# Mutating a minibinder against a Burkholderiales oxidoreductase

The target is an oxidoreductase from Burkholderiales.

Target sequence: MTTDGAMPRVRPMSHARTPTTARRAAPAGPLPRTIVTGASSGIGRSLALELARCGVPVLAVARQAEPLQALADAHGLIEPWVADLSRIEEIDGLAAQWLLRYPDIGALVNNAGIQNDLRVDDADYRAQDMRAEVEINLLAPMVLTRVLLPHLQAQQRAWVVNVGSVLGSCPKRTAAVYSATKAGLDLFTQALRVQMHGSPVRVVHAVMPLVDTPMTRGRGRGKIPSDVAAQALVRGLMAGHTDIRIGKARAAWHLQRWAPGLLARLLRTA

Starting binder: MRRRRRRESREEREEEREIYRELIRHYRRREREIKRAIRRTRSPRARRRYRRILRNIRRQIRYYRRKLRRL

A model of the two together, with the target as the first chain:
Amino acid sequence: MTTDGAMPRVRPMSHARTPTTARRAAPAGPLPRTIVTGASSGIGRSLALELARCGVPVLAVARQAEPLQALADAHGLIEPWVADLSRIEEIDGLAAQWLLRYPDIGALVNNAGIQNDLRVDDADYRAQDMRAEVEINLLAPMVLTRVLLPHLQAQQRAWVVNVGSVLGSCPKRTAAVYSATKAGLDLFTQALRVQMHGSPVRVVHAVMPLVDTPMTRGRGRGKIPSDVAAQALVRGLMAGHTDIRIGKARAAWHLQRWAPGLLARLLRTA
Amino acid sequence: MRRRRRRESREEREEEREIYRELIRHYRRREREIKRAIRRTRSPRARRRYRRILRNIRRQIRYYRRKLRRL
Repeated sequence: MTTDGAMPRVRPMSHARTPTTARRAAPAGPLPRTIVTGASSGIGRSLALELARCGVPVLAVARQAEPLQALADAHGLIEPWVADLSRIEEIDGLAAQWLLRYPDIGALVNNAGIQNDLRVDDADYRAQDMRAEVEINLLAPMVLTRVLLPHLQAQQRAWVVNVGSVLGSCPKRTAAVYSATKAGLDLFTQALRVQMHGSPVRVVHAVMPLVDTPMTRGRGRGKIPSDVAAQALVRGLMAGHTDIRIGKARAAWHLQRWAPGLLARLLRTA
Repeated sequence: MRRRRRRESREEREEEREIYRELIRHYRRREREIKRAIRRTRSPRARRRYRRILRNIRRQIRYYRRKLRRL
């Protein structure tokens, strides 16, 4: 990373001002009612449970009704909502229903995502699979944010939390499109944060390492339990942090800064 | 099958219109509340915050009015 000339484009306009996740922000206190997308499994499920354990009402959004109902049964503060966020044209109406039923919504966690573990030239990797990755991982968060943002700006305090991945800055061979969507979400988050300066909306980037979930089963090494990742994320949100890097994602960020070639080599062998 | 699909689509659009009307009513109530808060507050900082909230409420009203007209 001290070879800044070697990676000038990897370090956009604001990375120099983010020392660690220890940036001192004023504590945010308890979150308002929070939408969690991708809530039926993995990090999303653990986030919904941890938020609810901390007294936060949760609107848990996912495609599969049965896992959502099981989640709602596990904690009374969790309300299920079945939705398919790949249907971009339906997001406006969906968000309107949420706002009508839950006018106290004050936080959006864009966590839903899919990852195809395929090389770009894999014969089984169809254009429609790539499209789905872009729509779910990038476009849906952007459209949801667009529709909800005026409501969030009308609250006393509000959050947009975009769940990223270490792969968004440190890609691996079989995740080119996924990495692109997570890098795109990173830049969108940075731009949105600039736009929201001085508003009640905290724009948060939460960078996950590899987490042990159904999506990552059989992939990678050094995964952490999803409940540990969720606890760390919620802790960072309540502390008022806007850049939250969990587990090895924090170490990878530092390594990318200081020794990017070594990090790339480590990810290839992982 | 064709009649059932056409009838279901019309019912879905009518439900969507009602949601938008209810949201407009909700935001108009909030608009009135914030306008009252602006009149009552003595703090210039609080007044600026309320005026920002008011602008965003009005954007929501315009947004759903536009959706309603296009539906």

All structures and binding outcomes here are computed predictions, untested by experiment.

## Isoleucine 19 to leucine

Each variant is compared with the reference, the best binder so far. Initially this is the starting design, which cannot be placed reliably on the target, so its contacts are unknown. Is swapping Ile19, in the binder's first helix, for its isomer bad news for binding?

Prediction: Yes, modelled binding suffers, with no dependable contacts to explain why.

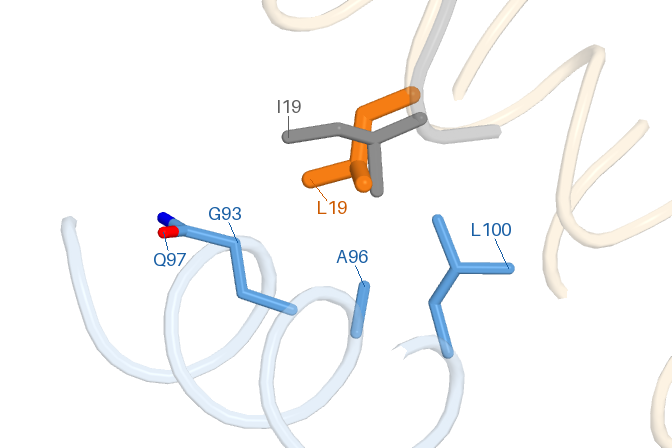
Isoleucine 19 to leucine, with the old side chain gray, the new one orange, and target Gly93, Ala96, Gln97 and Leu100 blue. Each close-up shows one of several predicted models, with close polar atoms joined by dashes; a bond that most other predictions lack is treated as absent in the text.

## Tyrosine 63 to phenylalanine

Is complex formation favoured or disfavoured by removing the hydroxyl from Tyr63, in the binder's second helix?

Prediction: Neither; computed binding is about the same, and the reference stays.

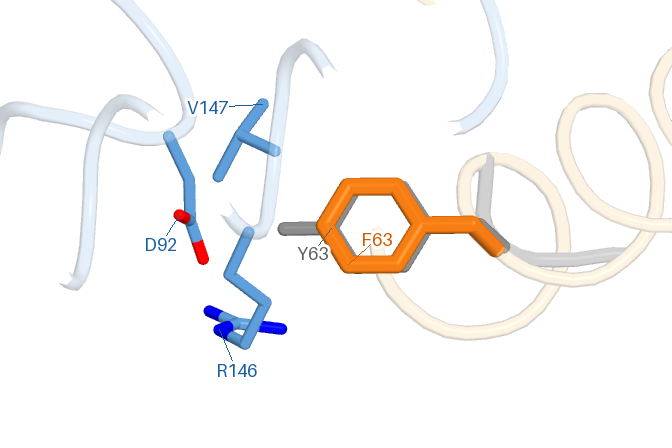
Tyrosine 63 to phenylalanine, with target Asp92, Arg146 and Val147.

## Glutamate 22 to alanine, isoleucine 57 to tryptophan, arginine 59 to tryptophan

Gain, loss or no change from removing a first-helix acid and adding bulky rings to the second helix?

Prediction: A loss, which cannot be assigned to any one mutation.

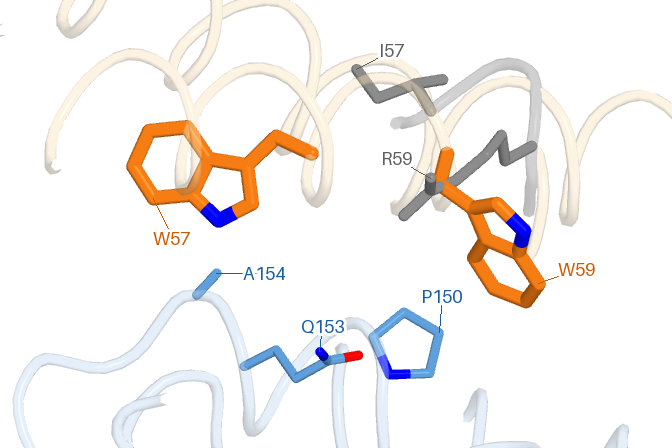
Isoleucine 57 and arginine 59 to tryptophan, with target Pro150, Gln153 and Ala154.

## Tyrosine 64 to alanine

Would cutting this second-helix side chain down to a methyl group be a step backward?

Prediction: Yes, expected binding worsens. The ring's broad surface may be missed.

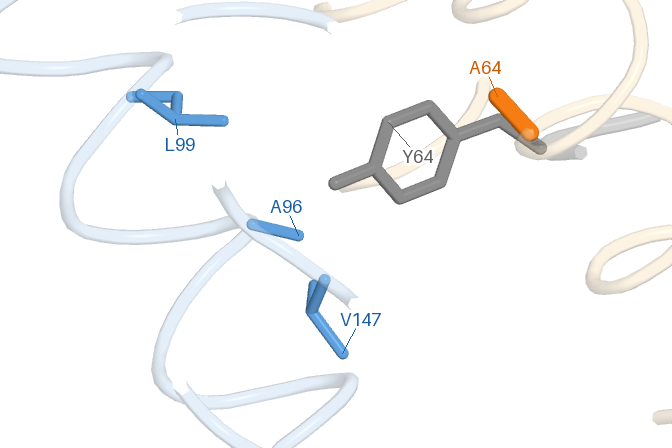
Tyrosine 64 to alanine, with target Ala96, Leu99 and Val147.

## Arginine 52 to lysine, isoleucine 53 to leucine, tyrosine 64 to tryptophan

These second-helix mutations each preserve the residue's chemical class. Are they bad news for binding?

Prediction: No, the computed news is neutral, and none is kept.

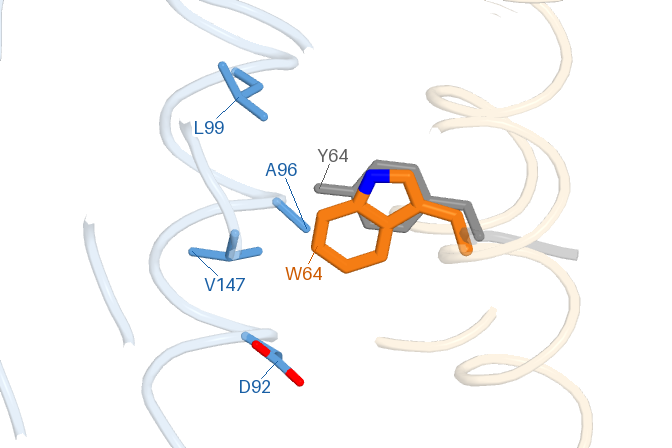
Tyrosine 64 to tryptophan, with target Asp92, Ala96, Leu99 and Val147.

## Glutamine 60 to asparagine

Does shortening this second-helix amide by one carbon favour or disfavour the complex?

Prediction: Neither; modelled formation is essentially unaffected, and the binder keeps Gln60.

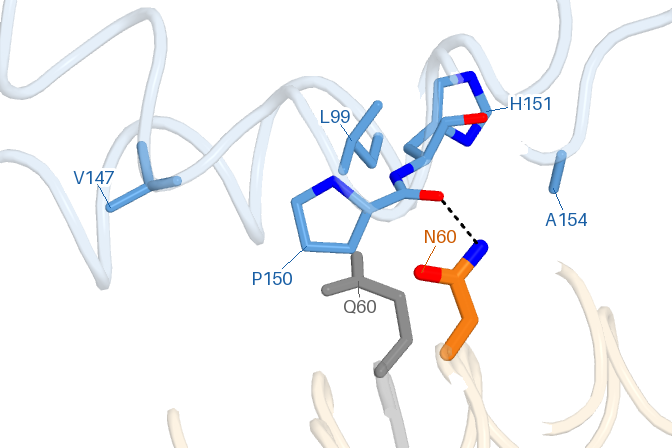
Glutamine 60 to asparagine, with target Val147, Pro150 and His151.

## Leucine 23 to valine

Gain, loss or no change from a smaller hydrophobic residue in the first helix?

Prediction: Loss. Valine branches next to the backbone, which may suit this helix less well.

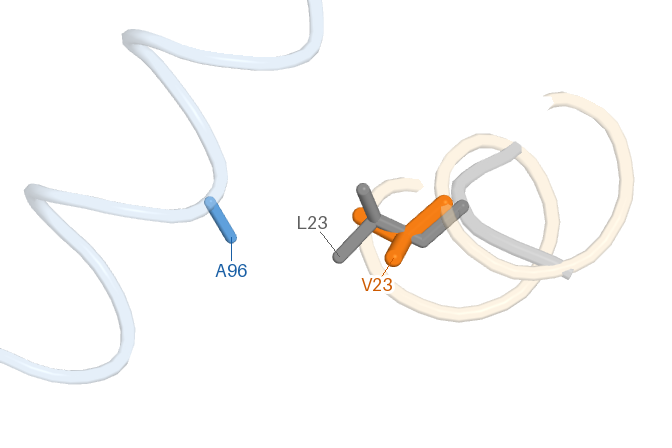
Leucine 23 to valine, with target Ala96 and the old binder overlaid on the new pose.

## Tyrosine 64 to valine

Would trading this second-helix ring for a short, branched side chain set the binder back?

Prediction: Yes, computed binding weakens. With alanine also worse and a tryptophan-containing variant neutral, the position seems to prefer an aromatic ring.

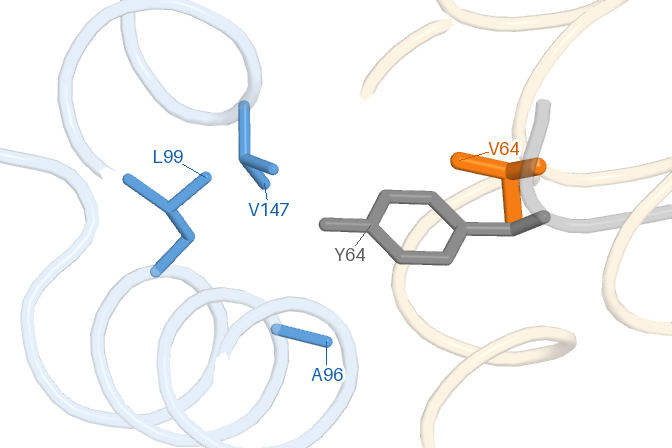
Tyrosine 64 to valine, with target Ala96, Leu99 and Val147.

## Isoleucine 53 to phenylalanine

Is a larger, aromatic residue at this second-helix position bad news?

Prediction: Yes, binding is expected to suffer. No reliable contacts account for it.

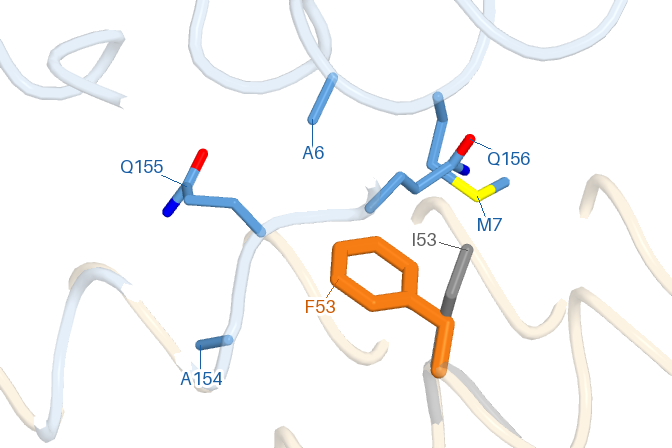
Isoleucine 53 to phenylalanine, with target Ala6, Met7, Ala154 and Gln155 and the old binder overlaid on the new pose.

## Asparagine 56 to phenylalanine

Is the complex favoured or disfavoured when a hydrophobic ring replaces this small, polar second-helix residue?

Prediction: Disfavoured in the model, for reasons the structures leave open.

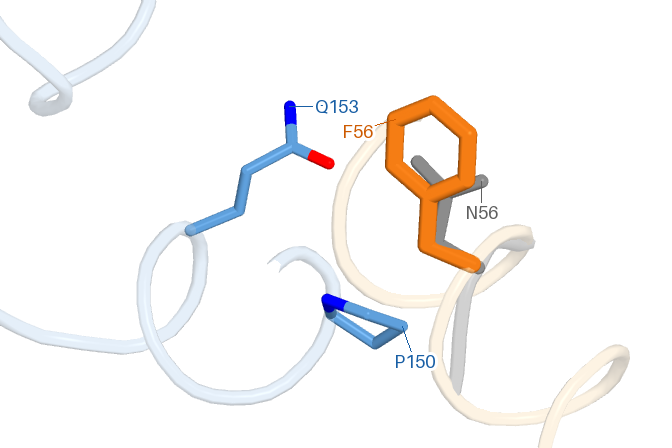
Asparagine 56 to phenylalanine, with target Pro150 and Gln153 and the old binder overlaid on the new pose.

## Leucine 23 to isoleucine

Gain, loss or no change from reshaping this first-helix side chain at constant size?

Prediction: Loss, so the starting design remains the reference. Isoleucine branches where valine does, suggesting that shape matters here.

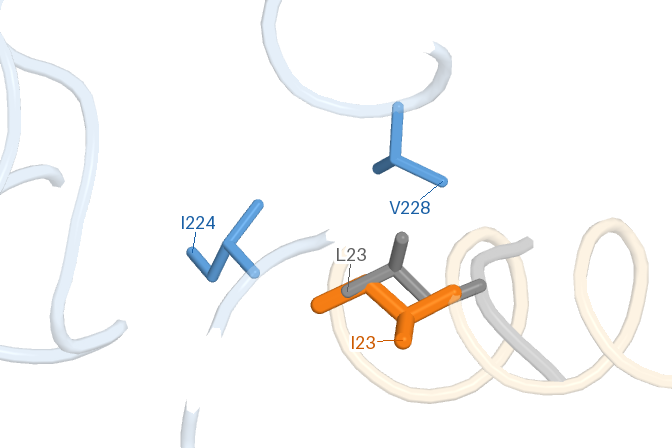
Leucine 23 to isoleucine, with target Ile224 and Val228 and the old binder overlaid on the new pose.

## Histidine 26 to glutamine

Would replacing this first-helix ring with a flexible amide be a step backward?

Prediction: No, a large step forward in modelled binding, and this variant becomes the reference. The binder now has a well-defined position on the target, with its Gln26 hydrogen-bonded to the backbone of target Leu100. Glutamine may reach that backbone at an angle the stiffer histidine cannot.

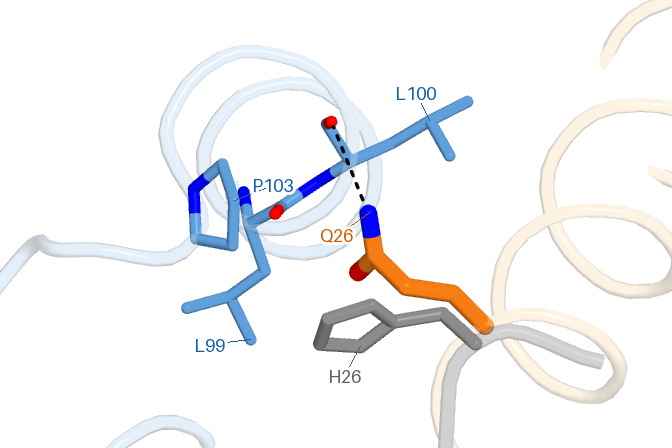
Histidine 26 to glutamine, with target Leu99, Leu100 and Pro103.

## Glutamate 16 to leucine, leucine 23 to serine, arginine 30 to isoleucine

In the binder's first helix, Glu16 grazes target Gly93, and Leu23 rests against target Ala96, Leu99 and Leu100. Binder Arg30 lies against target Ala154 and hydrogen-bonds to its backbone. Is changing all three bad news?

Prediction: Yes, expected binding suffers greatly, and the reference stands. The variant can no longer be placed reliably. Serine probably leaves the hydrophobic patch uncovered, and isoleucine's side chain cannot hydrogen-bond, but no single mutation can be blamed.

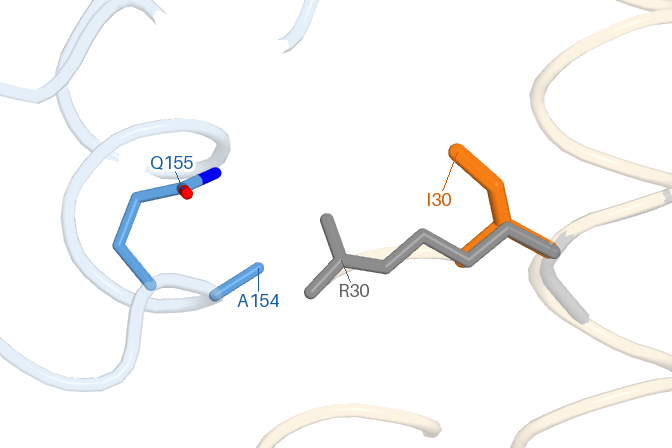
Arginine 30 to isoleucine, with target Ala154 and Gln155 and the variant overlaid on the reference pose.

## Tyrosine 20 to serine

Binder Tyr20, in the first helix, covers target Gly93 and Ala96. Does serine favour or disfavour the complex?

Prediction: The modelled complex is strongly disfavoured, so Tyr20 stays. The variant has no dependable placement. Glycine and alanine leave a shallow surface on the target helix, which a broad ring probably covers better than serine can.

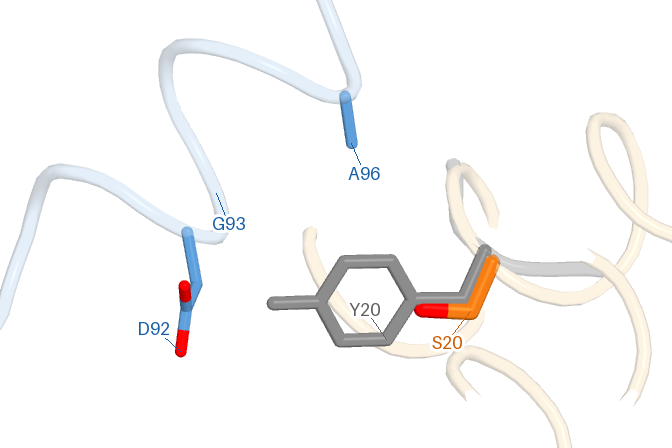
Tyrosine 20 to serine, with target Asp92, Gly93 and Ala96 and the variant overlaid on the reference pose.

## Isoleucine 19 to leucine, alongside Gln26

In the current reference, binder Ile19 contacts target Ala96 and Gln97. Gain, loss or no change from leucine?

Prediction: Gain, and the mutation is carried forward. Leu19 keeps those contacts and adds target Gly93. Binder Tyr20 now meets target Asp92 and hydrogen-bonds to the Gly93 backbone, while binder Gln26 moves its backbone hydrogen bond from target Leu100 to Leu99.

The same mutation fares worse in the starting design, so leucine's shape may pay off only once Gln26 has settled the helix against the target.

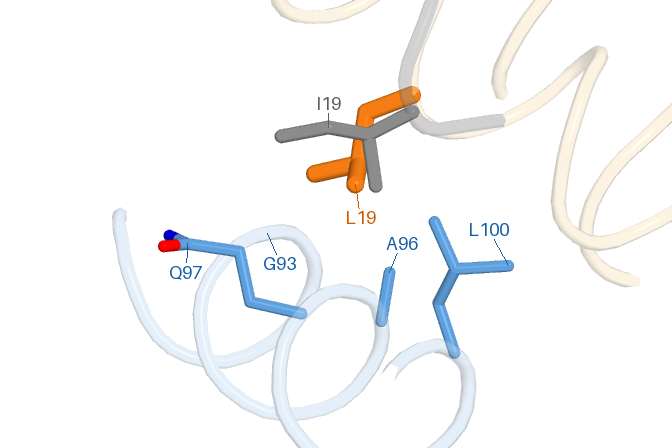
Isoleucine 19 to leucine, with target Gly93, Ala96, Gln97 and Leu100.

## Tyrosine 64 to phenylalanine

Binder Tyr64 sits against target Ala96. Would removing its hydroxyl be a step backward?

Prediction: No, a step forward in computed binding, giving a new reference. Phe64 touches target Val147 as well as Ala96. A plain ring likely suits this nonpolar patch, keeping the bulk that alanine and valine lack without the polar group of tyrosine or tryptophan. Those other substitutions, however, come from the starting background.

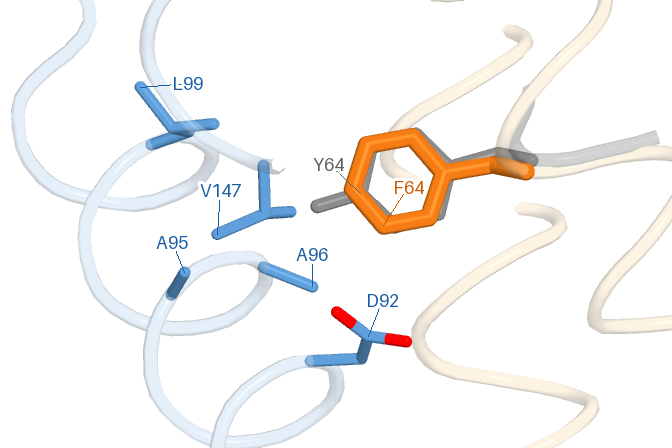
Tyrosine 64 to phenylalanine, with target Ala96, Leu99 and Val147.

## Arginine 3 to tyrosine, glutamate 16 to leucine, tyrosine 63 to phenylalanine

In the binder's first helix, Arg3 makes no lasting target contact and Glu16 only brushes target Gly93. Binder Tyr63 hydrogen-bonds to target Asp92 and Arg146 and leans on Asp92 and Val147. Is this combination bad news?

Prediction: No, good news: modelled binding rises, and all three mutations are kept. Tyr3 and Leu16 engage the target as little as their predecessors. Phe63 gives up the hydrogen bonds but lies against target Asp92, Arg146 and Val147, while binder Leu19 trades target Gly93 for Leu100.

Ring packing may make up for the lost bonds. Still, the position 63 mutation alone is neutral in the starting design, and no variant separates the three in this background.

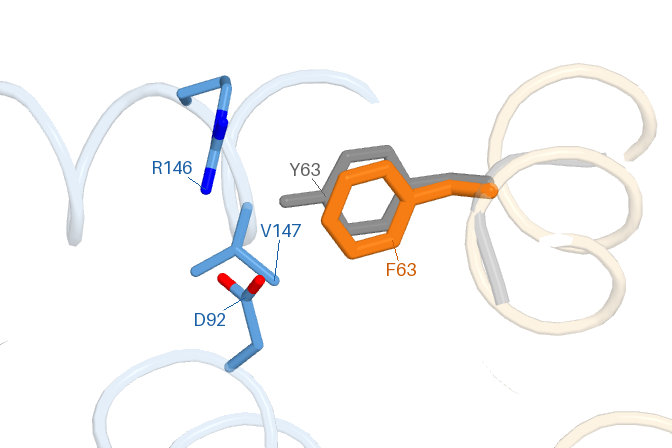
Tyrosine 63 to phenylalanine, with target Asp92, Arg146 and Val147.

## The resulting design

This last variant is the best overall, predicted to bind far better than the start, with a confidently modelled interface. It carries Tyr3, Leu16, Leu19, Gln26, Phe63 and Phe64.

Final binder: MRYRRRRESREEREELRELYRELIRQYRRREREIKRAIRRTRSPRARRRYRRILRNIRRQIRFFRRKLRRL

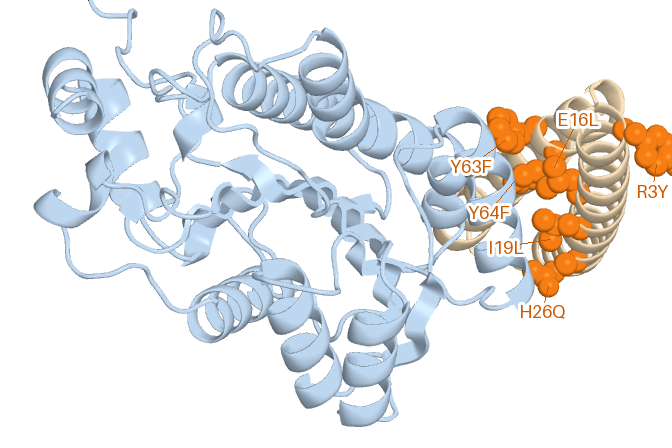
The final complex, with the target pale blue, the binder pale orange and side chains that differ from the start as orange spheres.

## What this target wants from a binder

The predictions favour hydrophobic cover for target Gly93, Ala96, Leu99, Leu100 and Val147. The binder supplies it with leucines at 19 and 23, tyrosine at 20 and phenylalanines at 63 and 64.

Around that patch, they favour polar side chains that reach the target's backbone. Binder Gln26, the single mutation with the largest predicted gain, hydrogen-bonds to target Leu99. Binder Arg30, Arg52 and Gln60 do likewise with target Ala154, Gln153 and Val147, respectively. Binder Tyr27 adds a hydrogen bond to target His151, and binder Lys67 a salt bridge to target Asp92, though neither is tested by mutation.

The predictions argue against serine at binder position 20 and, at least in the starting background, against valine or isoleucine at 23, small side chains at 64 and phenylalanine at 53 or 56. As position 19 shows, a mutation disfavoured before the binder has a settled position can be worth trying again afterward.